Interviewer: How does a nanobody grip a site that mixes greasy side chains, acidic groups and a strand with backbone hydrogen bonds on offer? That is the problem posed by this archaeal JAB domain-containing protein.

The target is: MITAIDADLLEAINESSRSCFPDEFLCMLTATEGVIDEMLLLPGTVYGDSHSFLNEWMAPIGLNPIGTVHSHPGYSNEPSEADLQYFSNMGGVHIITCLPYDEGSWKAYDSAGRALRLEIRR

The starting nanobody is: QLQLVESGGGLVQAGGSLRLSCTASGFAELMGWFRQGPGKEREFVASIVSSGGTTYYADSVKGRFTISRDNAKNTLYLQMNSLKSEDTAVYYCAALRRSSSRVRIYEFYWGKGTRVTVSS

The predicted pose of the binder on its target:
């Protein structure tokens, strides 16, 4: 069960989102004992991609992707219809960050698009 | 940036063998091979952990393919034996490199691919 995100990781996500602006930043996430603490940078898109391809790749070194994060180039971290379809296909936990890309401008969602409360673990 | 260059692809008859190579421009914690057949999604083939050399294979290639690595040359190999028509694909070298920082980041890299065609 995912309950928290590491504060340094969240800042790295927001820094990456600011650097990509106005383009979308996107990566996979992994967790240790319920804390999202690692990002996996992938070339290409995750739309339509299967998690099974990534799981087999990373099993030998103990990485287990549990979700995704992407940025919106605007001020809303609410999922679009396309985002909801993507969350449903991918499964797991999903984070959206938006302008100004800080600790106050992100939200987490389950695969059904329902809001999740994650603590920031310092 | 890590660069990956594949070679060794070609045309081979069913039942034959082929050896792919991938030269990397630097160290990566995990290397492997993926493939994409005509009209199909990219799929995992095999991987090798740089430290200790532990290997892992997709079920469809176990017993027929062997992954290996020459750390001195930063070169990854895939020995493909008993080839079947369903092995026809573009084969991609892949690497996963960990960045050193207080934030844990893994970066995934692909090569451009090498084509393998298995004729019957």
């Amino acid at each position: 069960m995912i309950t928290a995100i590491d504060a340094d990781l969240l800042e790295a996500i927001n820094e990456s989102s600011r650097s990509c602006f106005p383009d979308e930043f996107l990566c996979m996430l992994t967790a240790t004992e319920g804390v999202i603490d690692e990002m996996l940078l992938l070339p290409g898109t995750v739309y339509g991609d299967s998690h099974s391809f990534l799981n087999e790749w990373m099993a030998p070194i103990g990485l287990n992707p549990i979700g995704t994060v992407h940025s919106h180039p605007g001020y809303s971290n609410e999922p679009s219809e396309a985002d909801l379809q993507y969350f449903s296909n991918m499964g797991g936990v999903h984070i959206i960050t938006c302008l100004p890309y800080d600790e106050g401008s992100w939200k987490a969602y389950d695969s059904a698009g329902r809001a999740l409360r994650l603590e920031i673990r310092r | 940036q890590l660069q990956l260059v594949e070679s060794g692809g070609g045309l081979v008859q069913a039942g034959g063998s082929l050896r792919l190579s991938c030269t990397a421009s630097g160290f990566a914690e995990l290397m492997g091979w993926f493939r994409q057949g005509p009209g199909k999604e990219r799929e995992f083939v095999a991987s090798i952990v740089s430290s200790g050399g532990t290997t892992y294979y997709a079920d469809s290639v176990k017993g027929r393919f062997t992954i290996s690595r020459d750390n001195a040359k930063n070169t990854l190999y895939l020995q493909m034996n008993s080839l079947k028509s369903e092995d026809t694909a573009v084969y991609y070298c892949a690497a996963l490199r960990r960045s050193s920082s207080r934030v844990r980041i893994y970066e995934f890299y692909w090569g451009k691919g090498t084509r393998v065609t298995v004729s019957s």

Designer: All structures and binding effects here are computed predictions, not experimental findings. Numbering runs sequentially along each chain, with no antibody scheme. The binder's long loop pairs with the backbone of target Met39 and Leu41, while several binder side chains surround target Trp57. Each mutant is made from the incumbent, the best design so far.

Interviewer: Rate binder Ser47Phe: helps, hurts, or neutral?

Designer: Neutral, by prediction. Phenylalanine touches target Trp57 as serine does, but binder Ala94 and Leu96 lose that tryptophan, so the ring seems only to trade contacts. Serine stays.

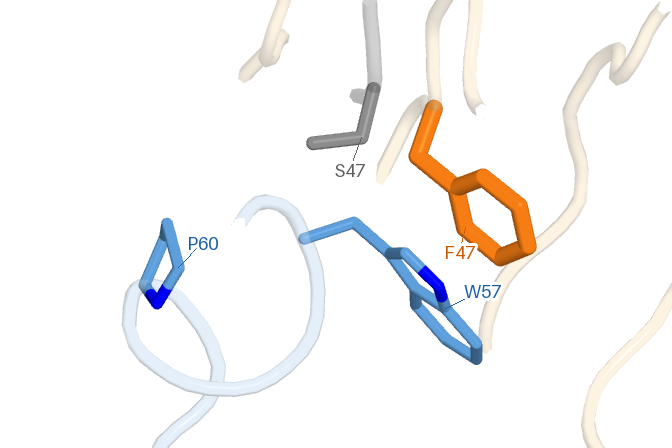
Ser47Phe, with the old side chain gray, the new one orange, and target Trp57 and Pro60 blue. Dashes in these pictures mark polar contacts in a single prediction; the discussion ignores those that don't recur across predictions.

Interviewer: Would the Val103Gly, Arg104Met, Ile105Leu mutant outcompete the incumbent?

Designer: No, it is predicted to lose. Glycine gives up valine's packing on target Asp8, Leu9 and Ala12, and methionine forfeits the salt bridge to target Glu38. The backbone bonds to target Met39 move from binder positions 104 and 106 to 103 and 105, suggesting a slipped strand. No single mutation can be blamed.

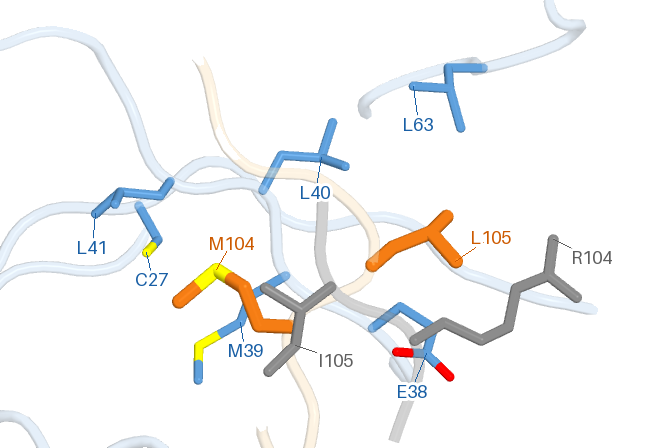
Arg104Met and Ile105Leu near target Cys27 and Glu38 through Leu41, with the old binder laid onto the new pose.

Interviewer: Which direction does affinity move with Val49Tyr?

Designer: Nowhere much, as modelled. Valine touches target Pro60 and Ile61, while the larger tyrosine keeps only Ile61. The incumbent stands.

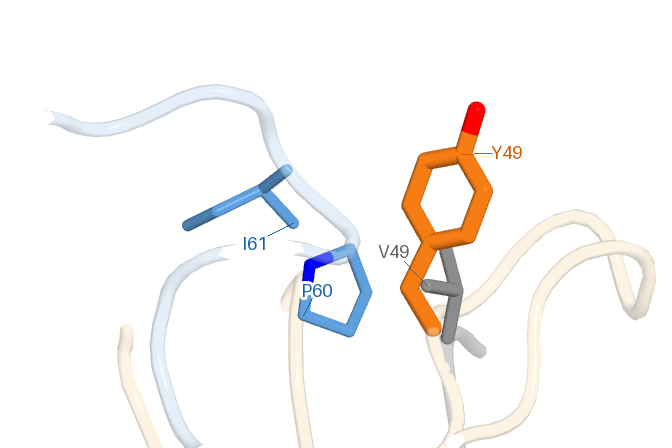
Val49Tyr beside target Pro60 and Ile61.

Interviewer: True or false: the Gly52Asp mutant binds less tightly than the incumbent.

Designer: False; predicted binding is roughly equal. Neither residue makes lasting contact with the target, so the new charge presumably has little to act on. Glycine remains.

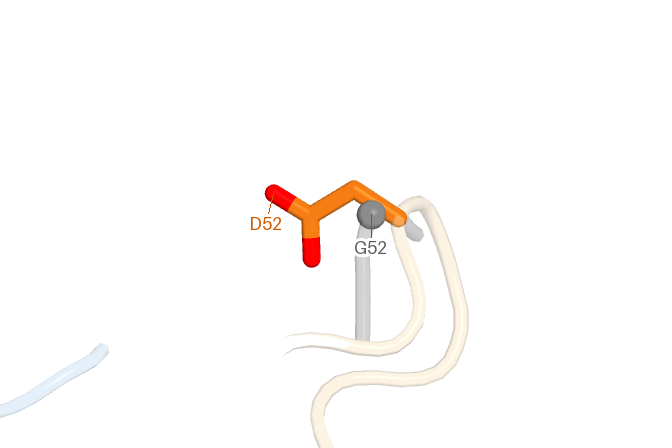
Gly52Asp, with no target residue close enough to draw.

Interviewer: Rate Val103Gly, Ile105Leu and Phe108Tyr as a combined modification.

Designer: Very harmful, the predictions say. The original residues all pack against the target, from its Leu9 helix to its Trp57. The mutant cannot be placed reliably, so there are no new contacts to interpret.

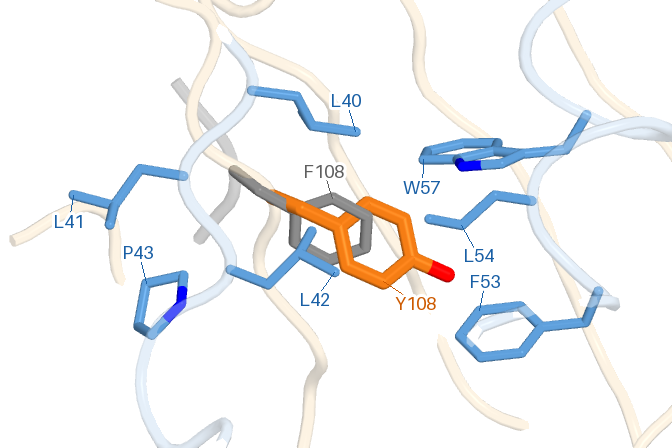
Phe108Tyr near target Leu42, Pro43, Phe53 and Trp57.

Interviewer: Do Val49Ile, Ala94Asn and Ile105Val together help, hurt, or do neither?

Designer: They hurt predicted binding. All three positions keep their target partners, so the contacts don't explain it. A polar asparagine against target Trp57 could be costly, as could a shorter side chain against target Met39 and Leu41.

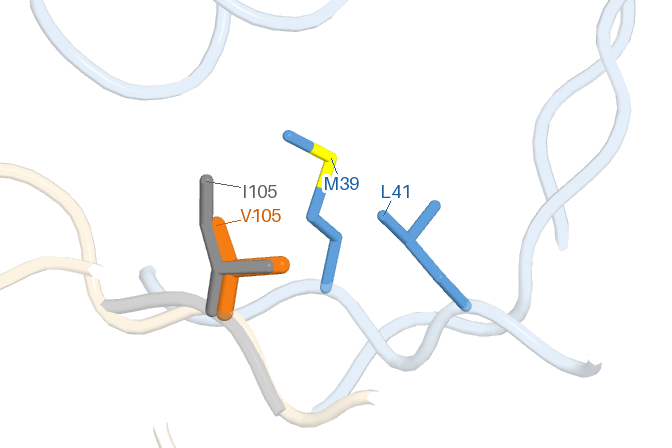
Ile105Val beside target Met39 and Leu41.

Interviewer: Would a mutant with Ser99Gly, Val103Gly and Phe108Tyr outcompete the incumbent?

Designer: No, it is expected to lose badly. Binder Ser99 has no stable target partner, whereas Val103 and Phe108 both supply packing. The mutant's position on the target is uncertain, and the three effects cannot be separated.

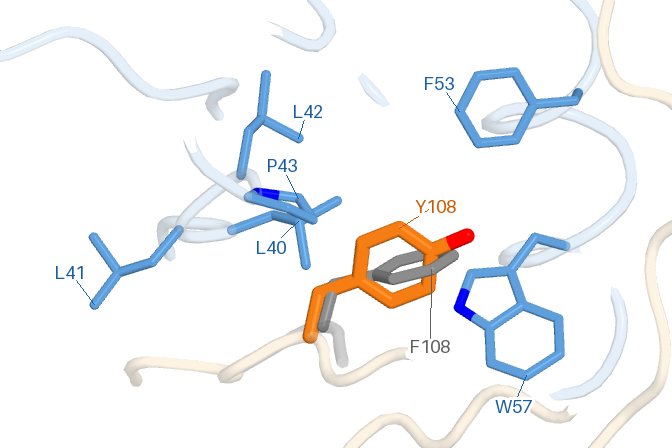
Phe108Tyr with target Leu40 through Pro43, Phe53 and Trp57.

Interviewer: Which way does affinity move with Phe108Tyr alone?

Designer: Sharply downward, by prediction. Tyrosine keeps the backbone bond to target Leu41 and the packing on Leu42, Pro43 and Trp57, and even adds Phe53. Those contacts don't explain the drop, but I infer that the rigid ring holds its hydroxyl in a greasy pocket without a hydrogen-bond partner. That could also contribute in both earlier mutants carrying it.

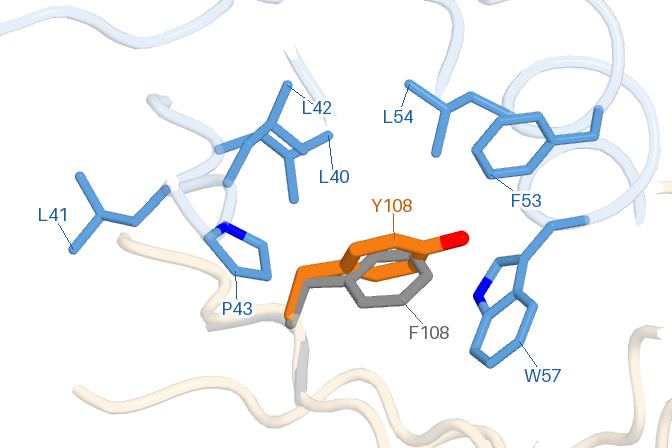
Phe108Tyr among target Leu42, Pro43, Phe53, Leu54 and Trp57.

Interviewer: True or false: Val49Met, Ala94Trp and Arg104His together loosen binding.

Designer: False; computed binding is about the same. Histidine replaces the salt bridge to target Glu38 with a hydrogen bond and retains the backbone bond to Met39. Methionine loses target Pro60, tryptophan still meets target Trp57, and binder Arg42 gains a salt bridge to target Asp49. Gains and losses may cancel, and none of these mutations is kept.

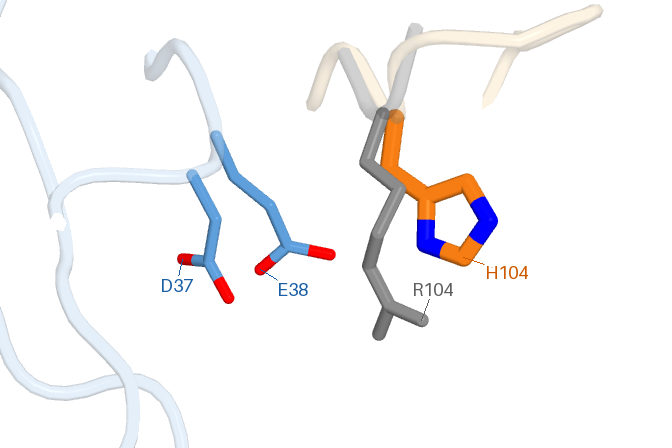
Arg104His beside target Asp37 and Glu38.

Interviewer: Rate Tyr106Arg as a modification.

Designer: Beneficial, as predicted, and this mutant becomes the incumbent. Arginine preserves the backbone bonds to target Met39 and Leu41, exchanges packing on Ile61 for Leu40, and adds a salt bridge to Glu38. A long aliphatic stem with a positive tip plausibly suits this greasy yet acidic spot.

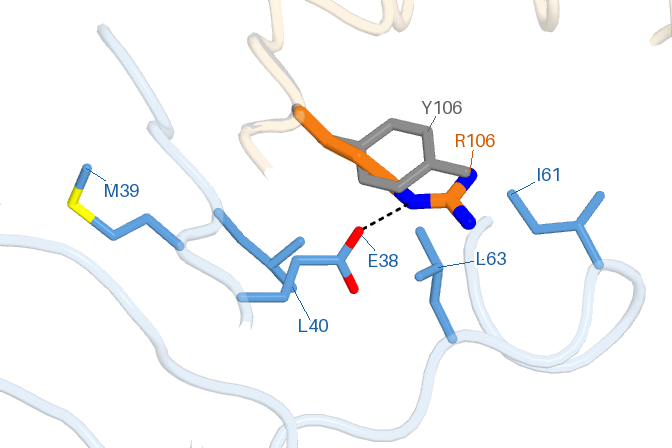
Tyr106Arg with target Glu38, Met39, Leu40, Ile61 and Leu63.

Interviewer: Rate Phe108Glu: helps, hurts, or neutral?

Designer: Hurts, in the model. In this incumbent, phenylalanine nestles against target Leu42, Pro43, Leu54, Trp57 and Met58. Glutamate keeps the backbone bond and hydrogen-bonds to Trp57, but packs only against Leu42. That polar bond probably repays just part of the cost of lost packing and a charge among hydrophobic residues.

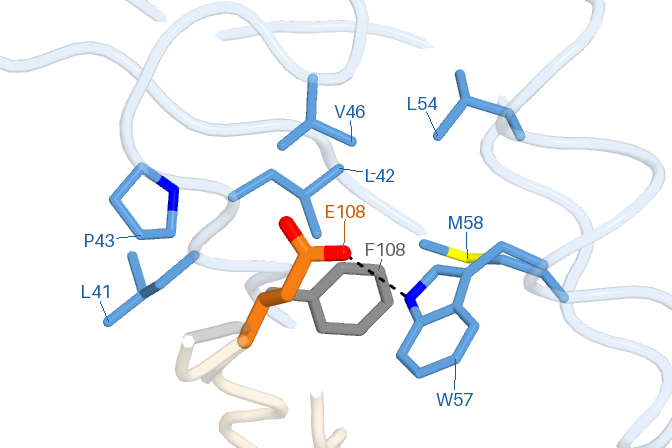
Phe108Glu among target Leu42, Pro43, Leu54, Trp57 and Met58.

Interviewer: Would Gly32Ile, Arg104Asn and Phe108Leu together outcompete the incumbent?

Designer: Yes, they are predicted to, and all three carry forward. Isoleucine rests against target Trp57, which glycine only grazes. Asparagine gives up arginine's current links to target Thr32 and Asp37 but holds the backbone bond to Met39. Leucine stays nonpolar and retains target Leu42, Pro43 and Trp57. The credit belongs to the set.

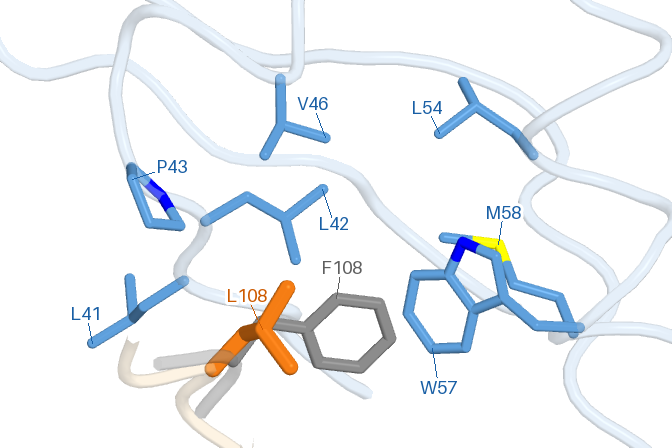
Phe108Leu near target Leu41, Leu42, Pro43 and Trp57.

Interviewer: Which direction does affinity move with Ser99Gly?

Designer: Upward, as computed, giving a new incumbent. Neither residue holds on to the target. Elsewhere, binder Ile32 moves from target Trp57 to Ile61, and binder Phe34 and Phe44 gain target Ile61 and Pro60, respectively. Glycine's backbone freedom may let the loop settle differently, though no direct contact accounts for the gain.

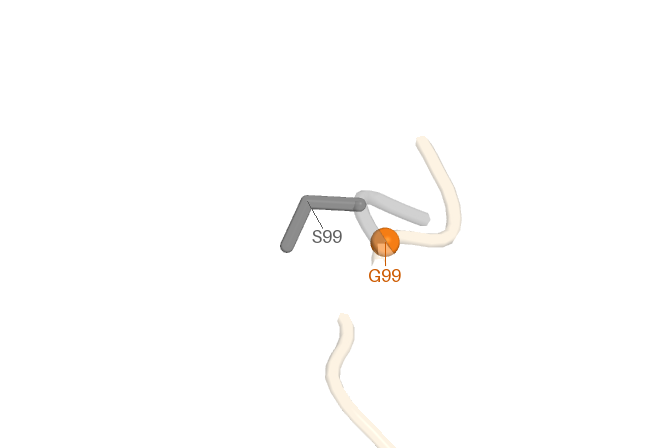
Ser99Gly, with no target residue near enough to show.

Interviewer: True or false: the Asn104Ser, Ile105Leu, Leu108Tyr mutant binds less tightly than the incumbent.

Designer: True, far less tightly by prediction. The old residues line the target's strand, and no trustworthy arrangement emerges for their replacements. Tyrosine at binder position 108 is again a suspect, but is not isolated here.

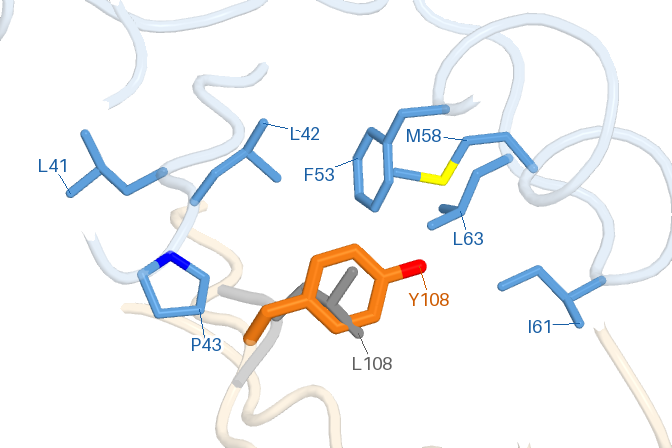
Leu108Tyr with target Leu41, Leu42, Pro43 and Phe53.

Interviewer: Rate Ile105Thr as a modification.

Designer: Very harmful to modelled binding. Isoleucine spans target Met39 and Leu41, while threonine reaches only Leu41, and binder Arg106 loses a hydrogen bond to the backbone of target Gly62. Both side chains branch near the backbone, so the likely problem is threonine's shorter reach and polar hydroxyl.

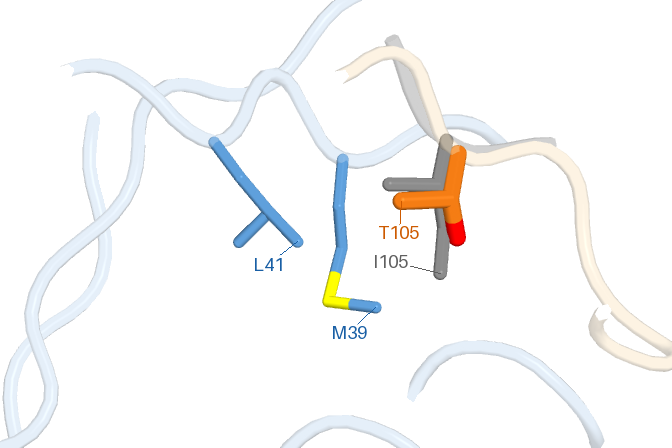
Ile105Thr beside target Met39 and Leu41.

Interviewer: Would the Val103Arg mutant outcompete the incumbent?

Designer: No, it is predicted to lose by a wide margin. Valine fits against target Asp8, Leu9 and Ala12. Arginine leaves that helix and merely brushes target Glu38, and the binder shifts. Despite the nearby acid, this niche appears to prefer a compact hydrophobic group.

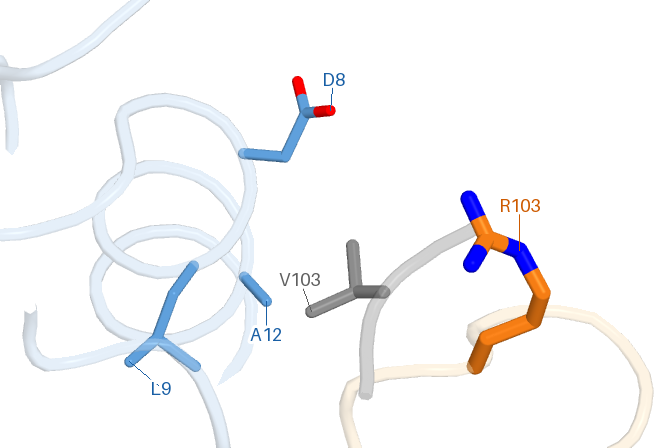
Val103Arg with target Asp8, Leu9 and Ala12.

Interviewer: Which design is best overall?

Designer: The one carrying Gly32Ile, Ser99Gly, Arg104Asn, Tyr106Arg and Phe108Leu. It is predicted to bind far better than the start, with a confidently modelled interface.

Its sequence is: QLQLVESGGGLVQAGGSLRLSCTASGFAELMIWFRQGPGKEREFVASIVSSGGTTYYADSVKGRFTISRDNAKNTLYLQMNSLKSEDTAVYYCAALRRGSSRVNIRELYWGKGTRVTVSS

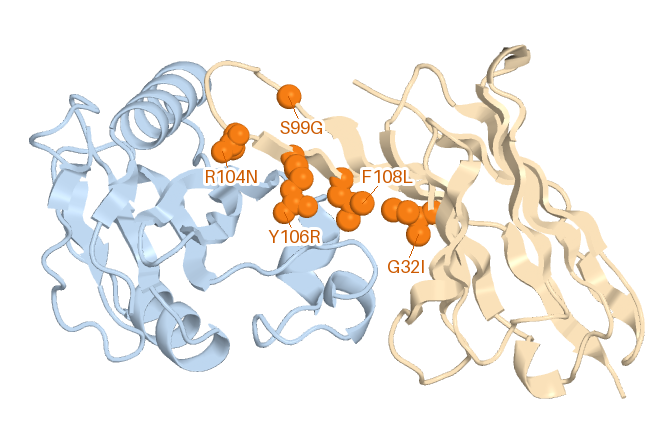
The whole final complex, with the target pale blue, the binder pale orange, and side chains that differ from the start as orange spheres.

Interviewer: What does this target want from a binder?

Designer: The predictions favor a loop whose positions 104, 106 and 108 pair with the backbone of target Met39 and Leu41. Along it, they favor compact Val103 against the target's helix, Ile105 across its strand, and nonpolar leucine or phenylalanine at 108. Binder Arg106 and Arg102 meet target Glu38 and Asp8, respectively, while binder position 104 can do without a charge. Glycine suits binder position 99, apparently indirectly. Around the loop, hydrophobic binder residues Leu30, Ile32, Phe34, Phe44 and Trp110 cover the target's Trp57, Pro60 and Ile61.

Extra bulk at binder position 47 or 49 brings no predicted gain. Avoid tyrosine or glutamate at 108, threonine at 105 and arginine at 103, and be wary of Gly103 and Leu105, which appear only in combinations predicted to weaken binding.